Engineer: The target is a DUF1440 domain-containing protein from Oxalobacteraceae: MKAFPLALRHGALSGSLASILSAAALAACGKRETGSMFAAVNAISHWLWGDRAALRDEPSFRHTALGYAIHHASGMFWGVLFERYVSRILDRKKVAPTLAAAAGATAVACFVDYQLTPHRLQPGYEMRLSRPALLLVYGAFGAGLAAGAWWLRRR

The starting design is an 80-residue minibinder: SEEQETEGELVDWQIVLELALIVAALAELAYQRAIDRGKSPDNIARARAGLRVAQRHVRAYRRIIRRTRRKLRRVRRANQ

Predicted structure:
Amino acid sequence: MKAFPLALRHGALSGSLASILSAAALAACGKRETGSMFAAVNAISHWLWGDRAALRDEPSFRHTALGYAIHHASGMFWGVLFERYVSRILDRKKVAPTLAAAAGATAVACFVDYQLTPHRLQPGYEMRLSRPALLLVYGAFGAGLAAGAWWLRRR
Amino acid sequence: SEEQETEGELVDWQIVLELALIVAALAELAYQRAIDRGKSPDNIARARAGLRVAQRHVRAYRRIIRRTRRKLRRVRRANQ
């Protein structure tokens, strides 16, 4: 198991890549399904403003910036857990086990988000996006975890 | 050595299997909660489908582990 200060540094990077890639998927899917590339990220701000935030399509500091901040922080949390507990696989730099571990970690995150988390703290974008879109978003998240792990160990 | 590399490969997939078993346990919990809470037939079917996907992954990783164990036995015999 990786030491906690190192897991924070490495998990912050892996989690940031996961957050960025999943945010790109949120924007693309939001544009396709609602007409707004900001609608899905705005919905995340429901943590602060309640479910009316899911009705906002326009960019704003109140909904978009704060929604993204919550999204990125959440991704870093899962990235730190990923690097803390799965680092043995990641350190060996094998493609297939790394992808499987990232998929498993993402599946755990998805189940926690929707099965074990009160509504107020759920991501919120499920109120605007279809289930196939959610699969793409979480797929991008998992790809980001794996890509971050690879980037950290590229030598 | 080929033996050390195969041993590492086996450990990697064992860790993946442990994670997949956790995912399957969570999927089983979600399925049972959908039944216990009287969710719609569609919700229950979706939960069951998620569980079946998780179970397929567990089976796949077990197959990889079995193949890797056979490889490790072969490599060890070759080193004797």
């Amino acid at each position: 198991m990786k030491a906690f200060p190192l897991a924070l540094r490495h998990g912050a990077l892996s989690g940031s890549l996961a957050s960025i890639l999943s945010a790109a998927a949120l924007a693309a899917c939001g544009k396709r399904e609602t007409g707004s590339m900001f609608a899905a990220v705005n919905a995340i701000s429901h943590w602060l403003w309640g479910d009316r935030a899911a009705l906002r399509d326009e960019p704003s500091f109140r909904h978009t910036a704060l929604g993204y901040a919550i999204h990125h922080a959440s991704g870093m949390f899962w990235g730190v857990l990923f690097e803390r507990y799965v680092s043995r696989i990641l350190d060996r730099k094998k493609v297939a086990p790394t992808l499987a571990a990232a998929a498993g970690a993402t599946a755990v995150a998805c189940f926690v988000d929707y099965q074990l988390t009160p509504h107020r703290l759920q991501p919120g974008y499920e109120m605007r996006l279809s289930r196939p879109a959610l699969l793409l978003v979480y797929g991008a998240f998992g790809a980001g975890l794996a890509a971050g792990a690879w980037w950290l160990r590229r030598r | 050595s080929e033996e050390q590399e195969t041993e590492g490969e086996l450990v990697d997939w064992q860790i993946v299997l442990e994670l997949a078993l956790i995912v399957a346990a969570l999927a089983e919990l979600a399925y049972q909660r959908a039944i216990d809470r009287g969710k719609s037939p569609d919700n229950i079917a979706r939960a069951r489908a998620g569980l079946r996907v998780a179970q397929r992954h567990v089976r796949a990783y077990r197959r990889i582990i079995r193949r890797t164990r056979r490889k490790l036995r072969r490599v060890r015999r070759a080193n004797q």

How does it sit?

Analyst: All structures and binding outcomes here are computed predictions, not measurements. The binder's first helix lies along a mostly helical target surface. Its Glu5 and Asp12 form salt bridges with target Arg92, and Glu5 also reaches target Lys94. Binder Trp13, Val16, Leu19 and Val23 cover small target residues from Ala96 to Ala107, while binder Leu26, Ala27 and Ala30 meet target Phe111. From the second helix, Tyr61 touches target Ala100 and Arg46 lies near target Arg131.

Engineer: What is the expected effect of the binder mutation Ile15Leu?

Analyst: It is expected to diminish binding. Both side chains rest against target Arg88 and Ile89, so the contacts don't explain the difference.

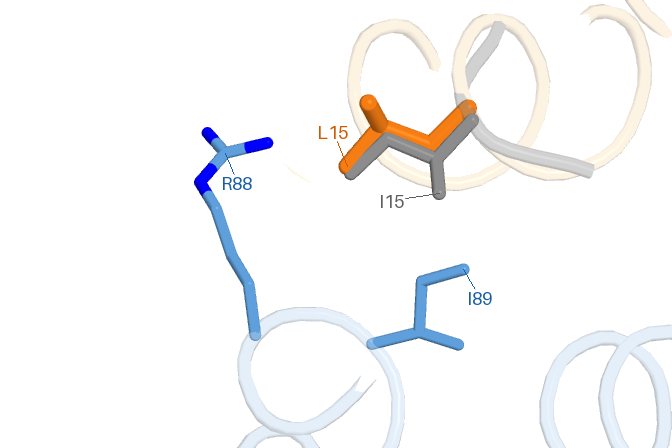
Ile15Leu beside target Arg88 and Ile89, with the old side chain gray, the new one orange and target residues blue. These views use one predicted model apiece and draw its polar contacts as dashes; the description keeps to bonds found in a majority of the models.

Engineer: How does Asp12Gln with Trp13Phe and Ala30Gln rank against the start?

Analyst: Far below it in predicted binding. The variant has no reliable placement. It removes the charge paired with target Arg92, shrinks the ring on target Ala96 and Pro97, and adds polar bulk by target Phe111. Any of these could contribute.

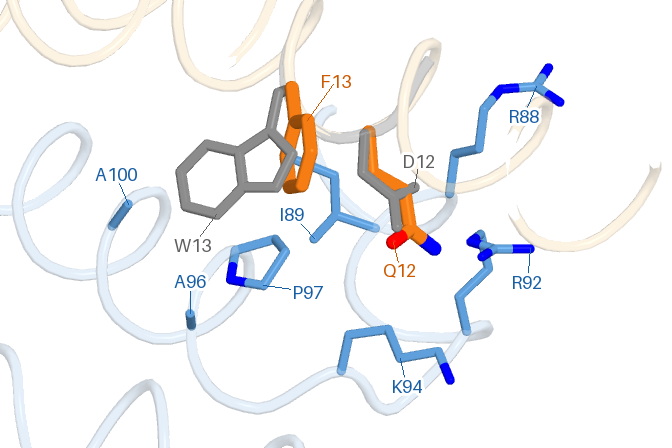
Asp12Gln and Trp13Phe, overlaid on the earlier pose, near target Arg92, Ala96 and Pro97.

Engineer: What's the verdict on Asp12Tyr?

Analyst: Unfavourable, with much weaker predicted binding. Aspartate pairs with target Arg92 and touches target Pro97. Tyrosine's position is uncertain, but a bulky neutral ring cannot replace that salt bridge, which probably matters.

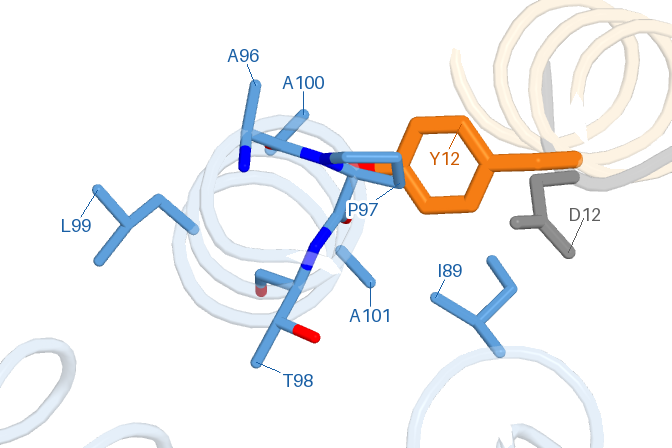
Asp12Tyr, overlaid on the earlier pose, near target Ile89 and Pro97.

Engineer: What should Asp12Ala, Arg33Met and Arg46Lys do together?

Analyst: They are expected to diminish binding greatly, and no clear pose emerges. Position 12 again loses its charge, methionine lacks arginine's hydrogen-bond donors for the backbone of target Gln115, and lysine keeps a positive charge where target Arg131 was close. Their effects can't be separated.

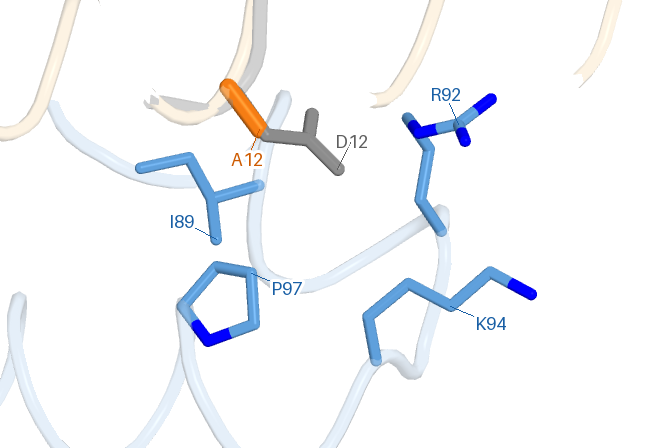
Asp12Ala, overlaid on the earlier pose, near target Arg92 and Pro97.

Engineer: Where does Trp13Met rank?

Analyst: Far below the start in the predictions, with no dependable pose. Tryptophan's broad ring covers target Ala96 and Pro97, and a thin, flexible chain may cover them poorly.

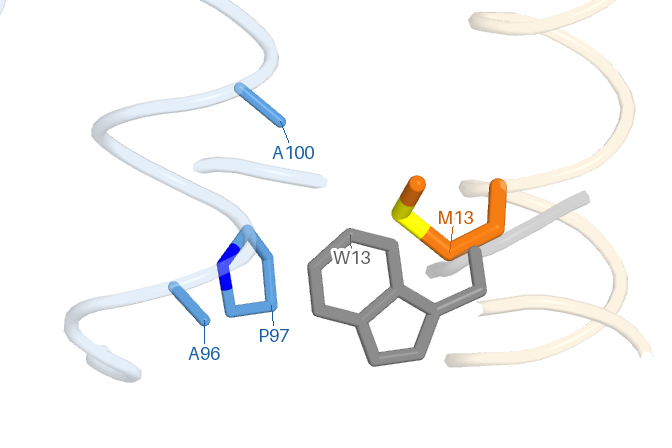
Trp13Met beside target Ala96, Pro97 and Ala100.

Engineer: And the verdict on Val11Ile, Leu26Ile and Ala30Leu?

Analyst: Strongly unfavourable for predicted binding. The original residues touch the target at Arg88, at Val108 and Phe111, and at Phe111 and Gln115, respectively. All three positions stay hydrophobic, so shape or bulk may be responsible, though the new contacts are unresolved.

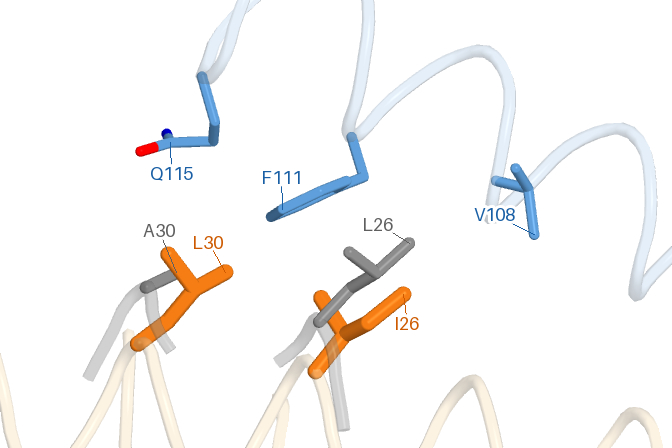
Leu26Ile and Ala30Leu beside target Val108, Phe111 and Gln115.

Engineer: What effect is expected from Tyr61Phe?

Analyst: A large predicted drop in binding, leaving the pose uncertain. Only a hydroxyl is removed, and tyrosine's packing against target Ala100 doesn't explain why that costs so much.

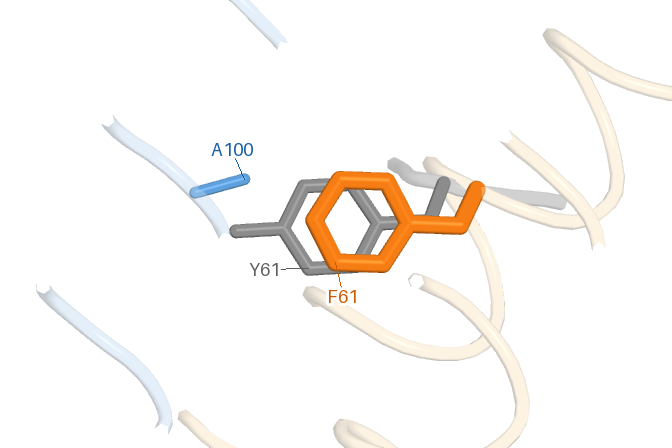
Tyr61Phe beside target Ala100.

Engineer: How does a round with Glu5Tyr, Gly8Glu and Ile22Gln compare?

Analyst: Its predicted binding falls far below the start's, without a settled placement. Binder Gly8 and Ile22 only graze target Arg92 and Val108, respectively, whereas binder Glu5 pairs with target Arg92 and Lys94. Losing those salt bridges is one plausible cause.

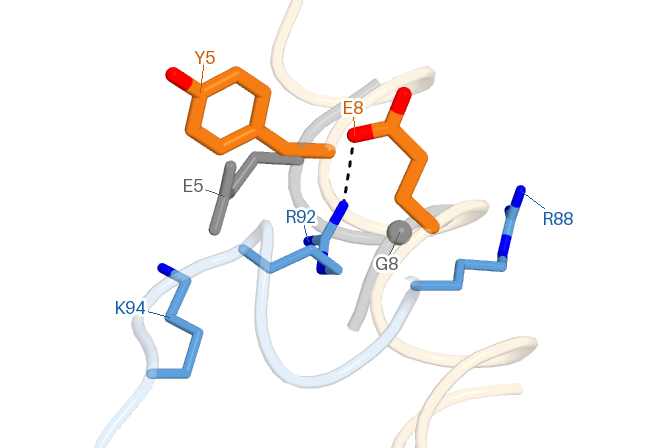
Glu5Tyr and Gly8Glu near target Arg88, Arg92 and Lys94.

Engineer: What's the call on Leu19Arg?

Analyst: Unfavourable, with far weaker binding predicted. Leucine lies against target Ala101 and Gly104. Arginine's contacts can't be trusted, but that patch offers no counter-charge and probably little room.

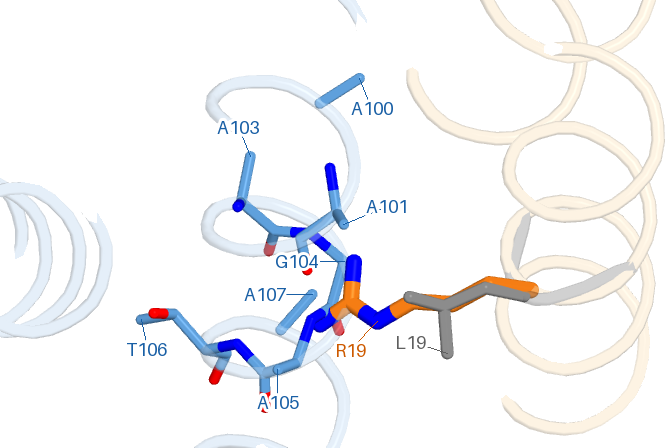
Leu19Arg, overlaid on the earlier pose, near target Ala101 and Gly104.

Engineer: What is expected of Gly8Glu, Trp13Tyr and Val16Leu?

Analyst: They are expected to diminish binding sharply. An acid appears near target Arg92, the ring on target Ala96 and Pro97 shrinks, and the side chain on target Pro97 and Ala100 grows. With three mutations and no firm pose, none can be singled out.

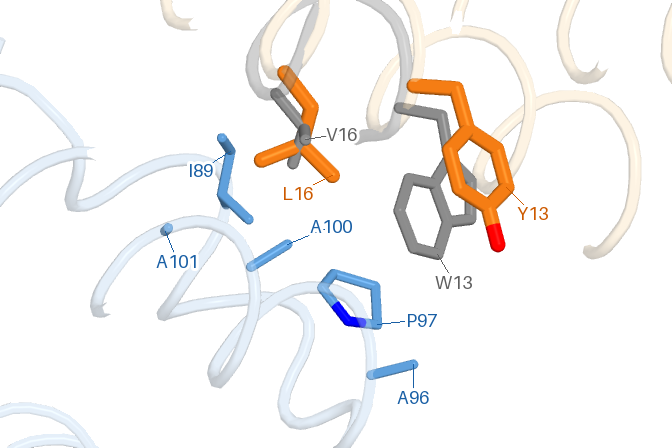
Val16Leu and Trp13Tyr beside target Ile89, Ala96, Pro97 and Ala100.

Engineer: How should Leu19Met be ranked?

Analyst: Far below the start in predicted binding, and its placement is unreliable. Since uncharged methionine also fares badly, target Ala101 and Gly104 may favour leucine's compact, branched shape over either longer chain.

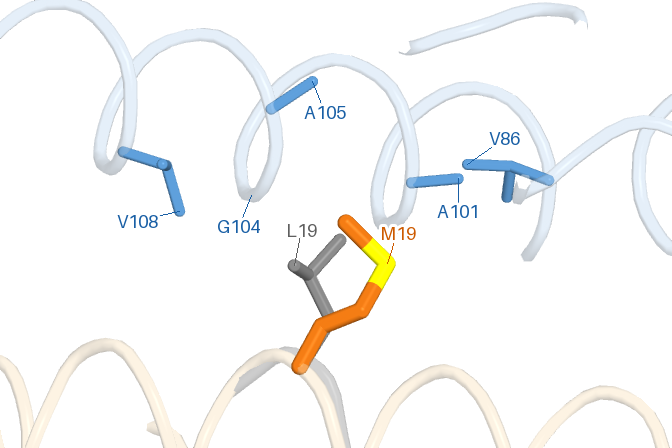
Leu19Met near target Ala101, Gly104 and Val108.

Engineer: What's the verdict on Gly8Asn, Glu9Asp and Val16Leu?

Analyst: Favourable: predicted binding improves, and all three carry forward in the best design so far. Binder positions 8 and 9 previously only brushed target Arg92. Now Asn8 packs against it and makes a backbone hydrogen bond, while Asp9 forms salt bridges with target Arg92 and Lys94. Binder Leu16, a carbon larger than valine, keeps target Pro97 and Ala100 and adds Ile89 and Ala101.

Elsewhere, binder Glu5 gains a backbone hydrogen bond to target Arg92, while binder Asp12 and Leu19 lose their packing on target Arg92 and Ala101, respectively. Better charge pairing and fuller hydrophobic contact may both help, but no mutation is isolated, and Val16Leu also appears in a much poorer combination.

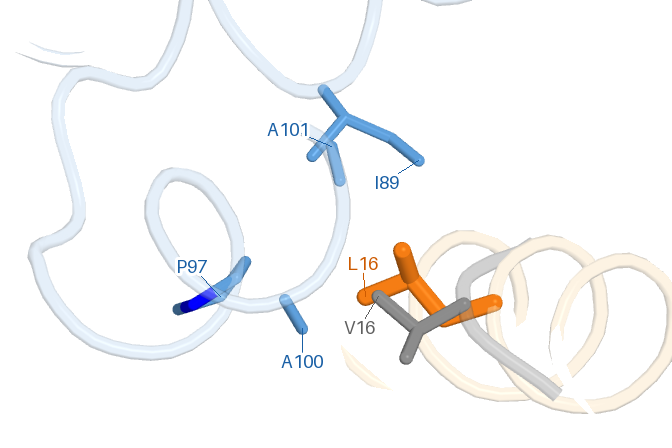
Val16Leu beside target Ile89, Pro97, Ala100 and Ala101.

Engineer: On that design, what should Ile15Tyr, Leu16Met and Ala27Trp do?

Analyst: They are expected to weaken binding greatly. Leucine's branched shape is lost, and large rings replace the residues touching target Arg88, Ile89 and Phe111. Crowding is plausible, but there is no trustworthy pose to show it.

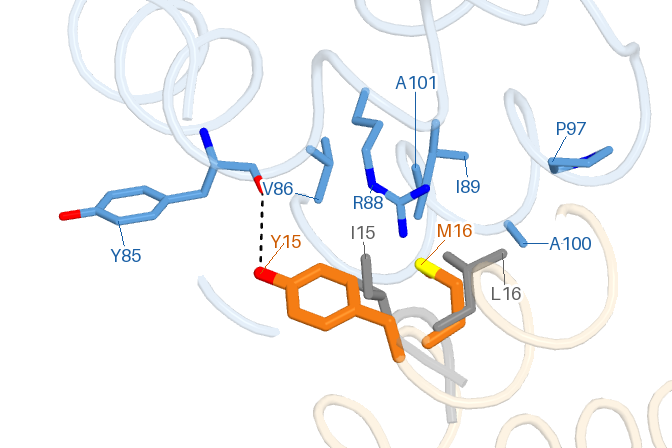
Leu16Met and Ile15Tyr near target Arg88, Ile89, Pro97 and Ala100.

Engineer: Where does Arg46Trp rank against the best design so far?

Analyst: Above it in predicted binding, so the mutation is kept. Arginine puts a positive charge beside target Arg131, whereas tryptophan packs against target Arg131, Pro132 and Leu135. The gain probably comes from relieving repulsion and burying more nonpolar surface. Binder Arg33 also gains packing against target Gln115.

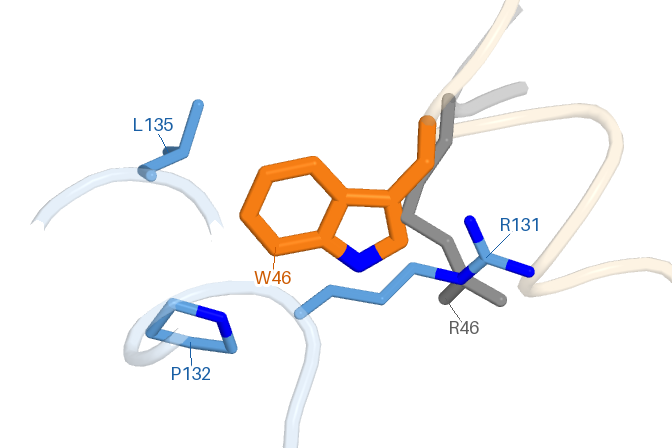
Arg46Trp beside target Arg131, Pro132 and Leu135.

Engineer: What's the verdict on adding Trp13Met, Leu26Phe and Leu29Trp?

Analyst: Unfavourable, with much weaker predicted binding and unresolved contacts. Binder Trp13 covers target Ala96, Pro97 and Ala100, and both leucines touch target Phe111. Trp13Met is costly alone in the starting design, so it could explain this without the new rings being at fault.

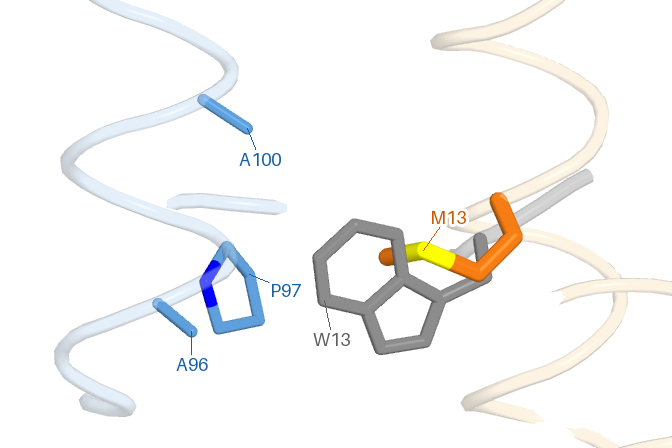
Trp13Met near target Ala96, Pro97 and Ala100.

Engineer: What is the expected effect of Leu16Trp?

Analyst: It is expected to diminish binding greatly, and the binder has no convincing placement. Leucine fits among target Ile89, Pro97, Ala100 and Ala101. A site that accommodates valine or leucine is probably too tight for tryptophan.

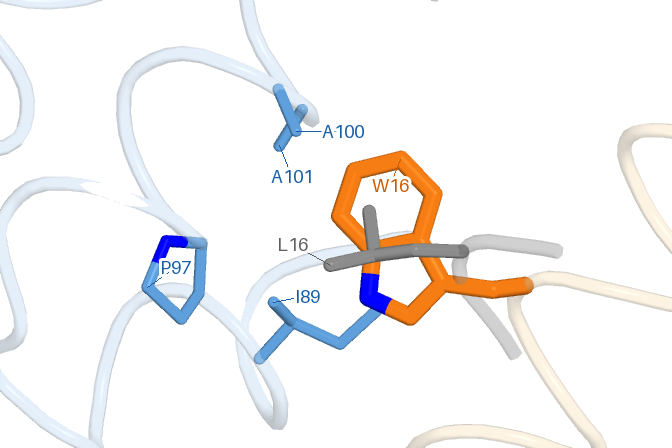
Leu16Trp beside target Ile89, Pro97, Ala100 and Ala101.

Engineer: Which design is best overall?

Analyst: The one carrying Gly8Asn, Glu9Asp, Val16Leu and Arg46Trp: SEEQETENDLVDWQILLELALIVAALAELAYQRAIDRGKSPDNIAWARAGLRVAQRHVRAYRRIIRRTRRKLRRVRRANQ

Its predicted binding is far better than the start's, and its interface is modelled with confidence.

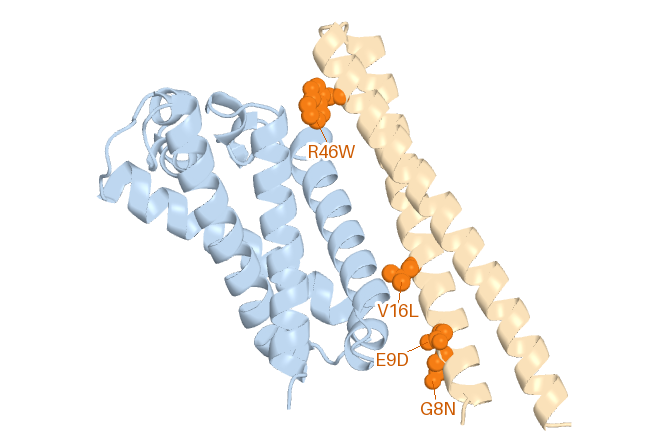
The final complex, with the target pale blue, the binder pale orange and side chains that differ from the start as orange spheres.

Engineer: What does this target want from a binder?

Analyst: The predictions favour acids at binder positions 5, 9 and 12, with asparagine at 8, facing the target's basic patch of Arg88, Arg92 and Lys94. Over the target's small nonpolar residues, they favour a broad tryptophan at binder position 13 and leucines at 16 and 19, with isoleucine at 15 against target Ile89. Binder Leu26, Leu29 and Ala30 meet target Phe111, and binder Arg33 hydrogen-bonds to target Gln115, though these four are only varied in combinations. On the second helix, tryptophan at 46 and tyrosine at 61 are preferred.

The predictions argue against losing the acid at binder position 12, placing arginine at 19 or 46, or overfilling 16. Hydrophobicity alone seems insufficient, since even conservative swaps at 15, 19 and 61 weaken predicted binding.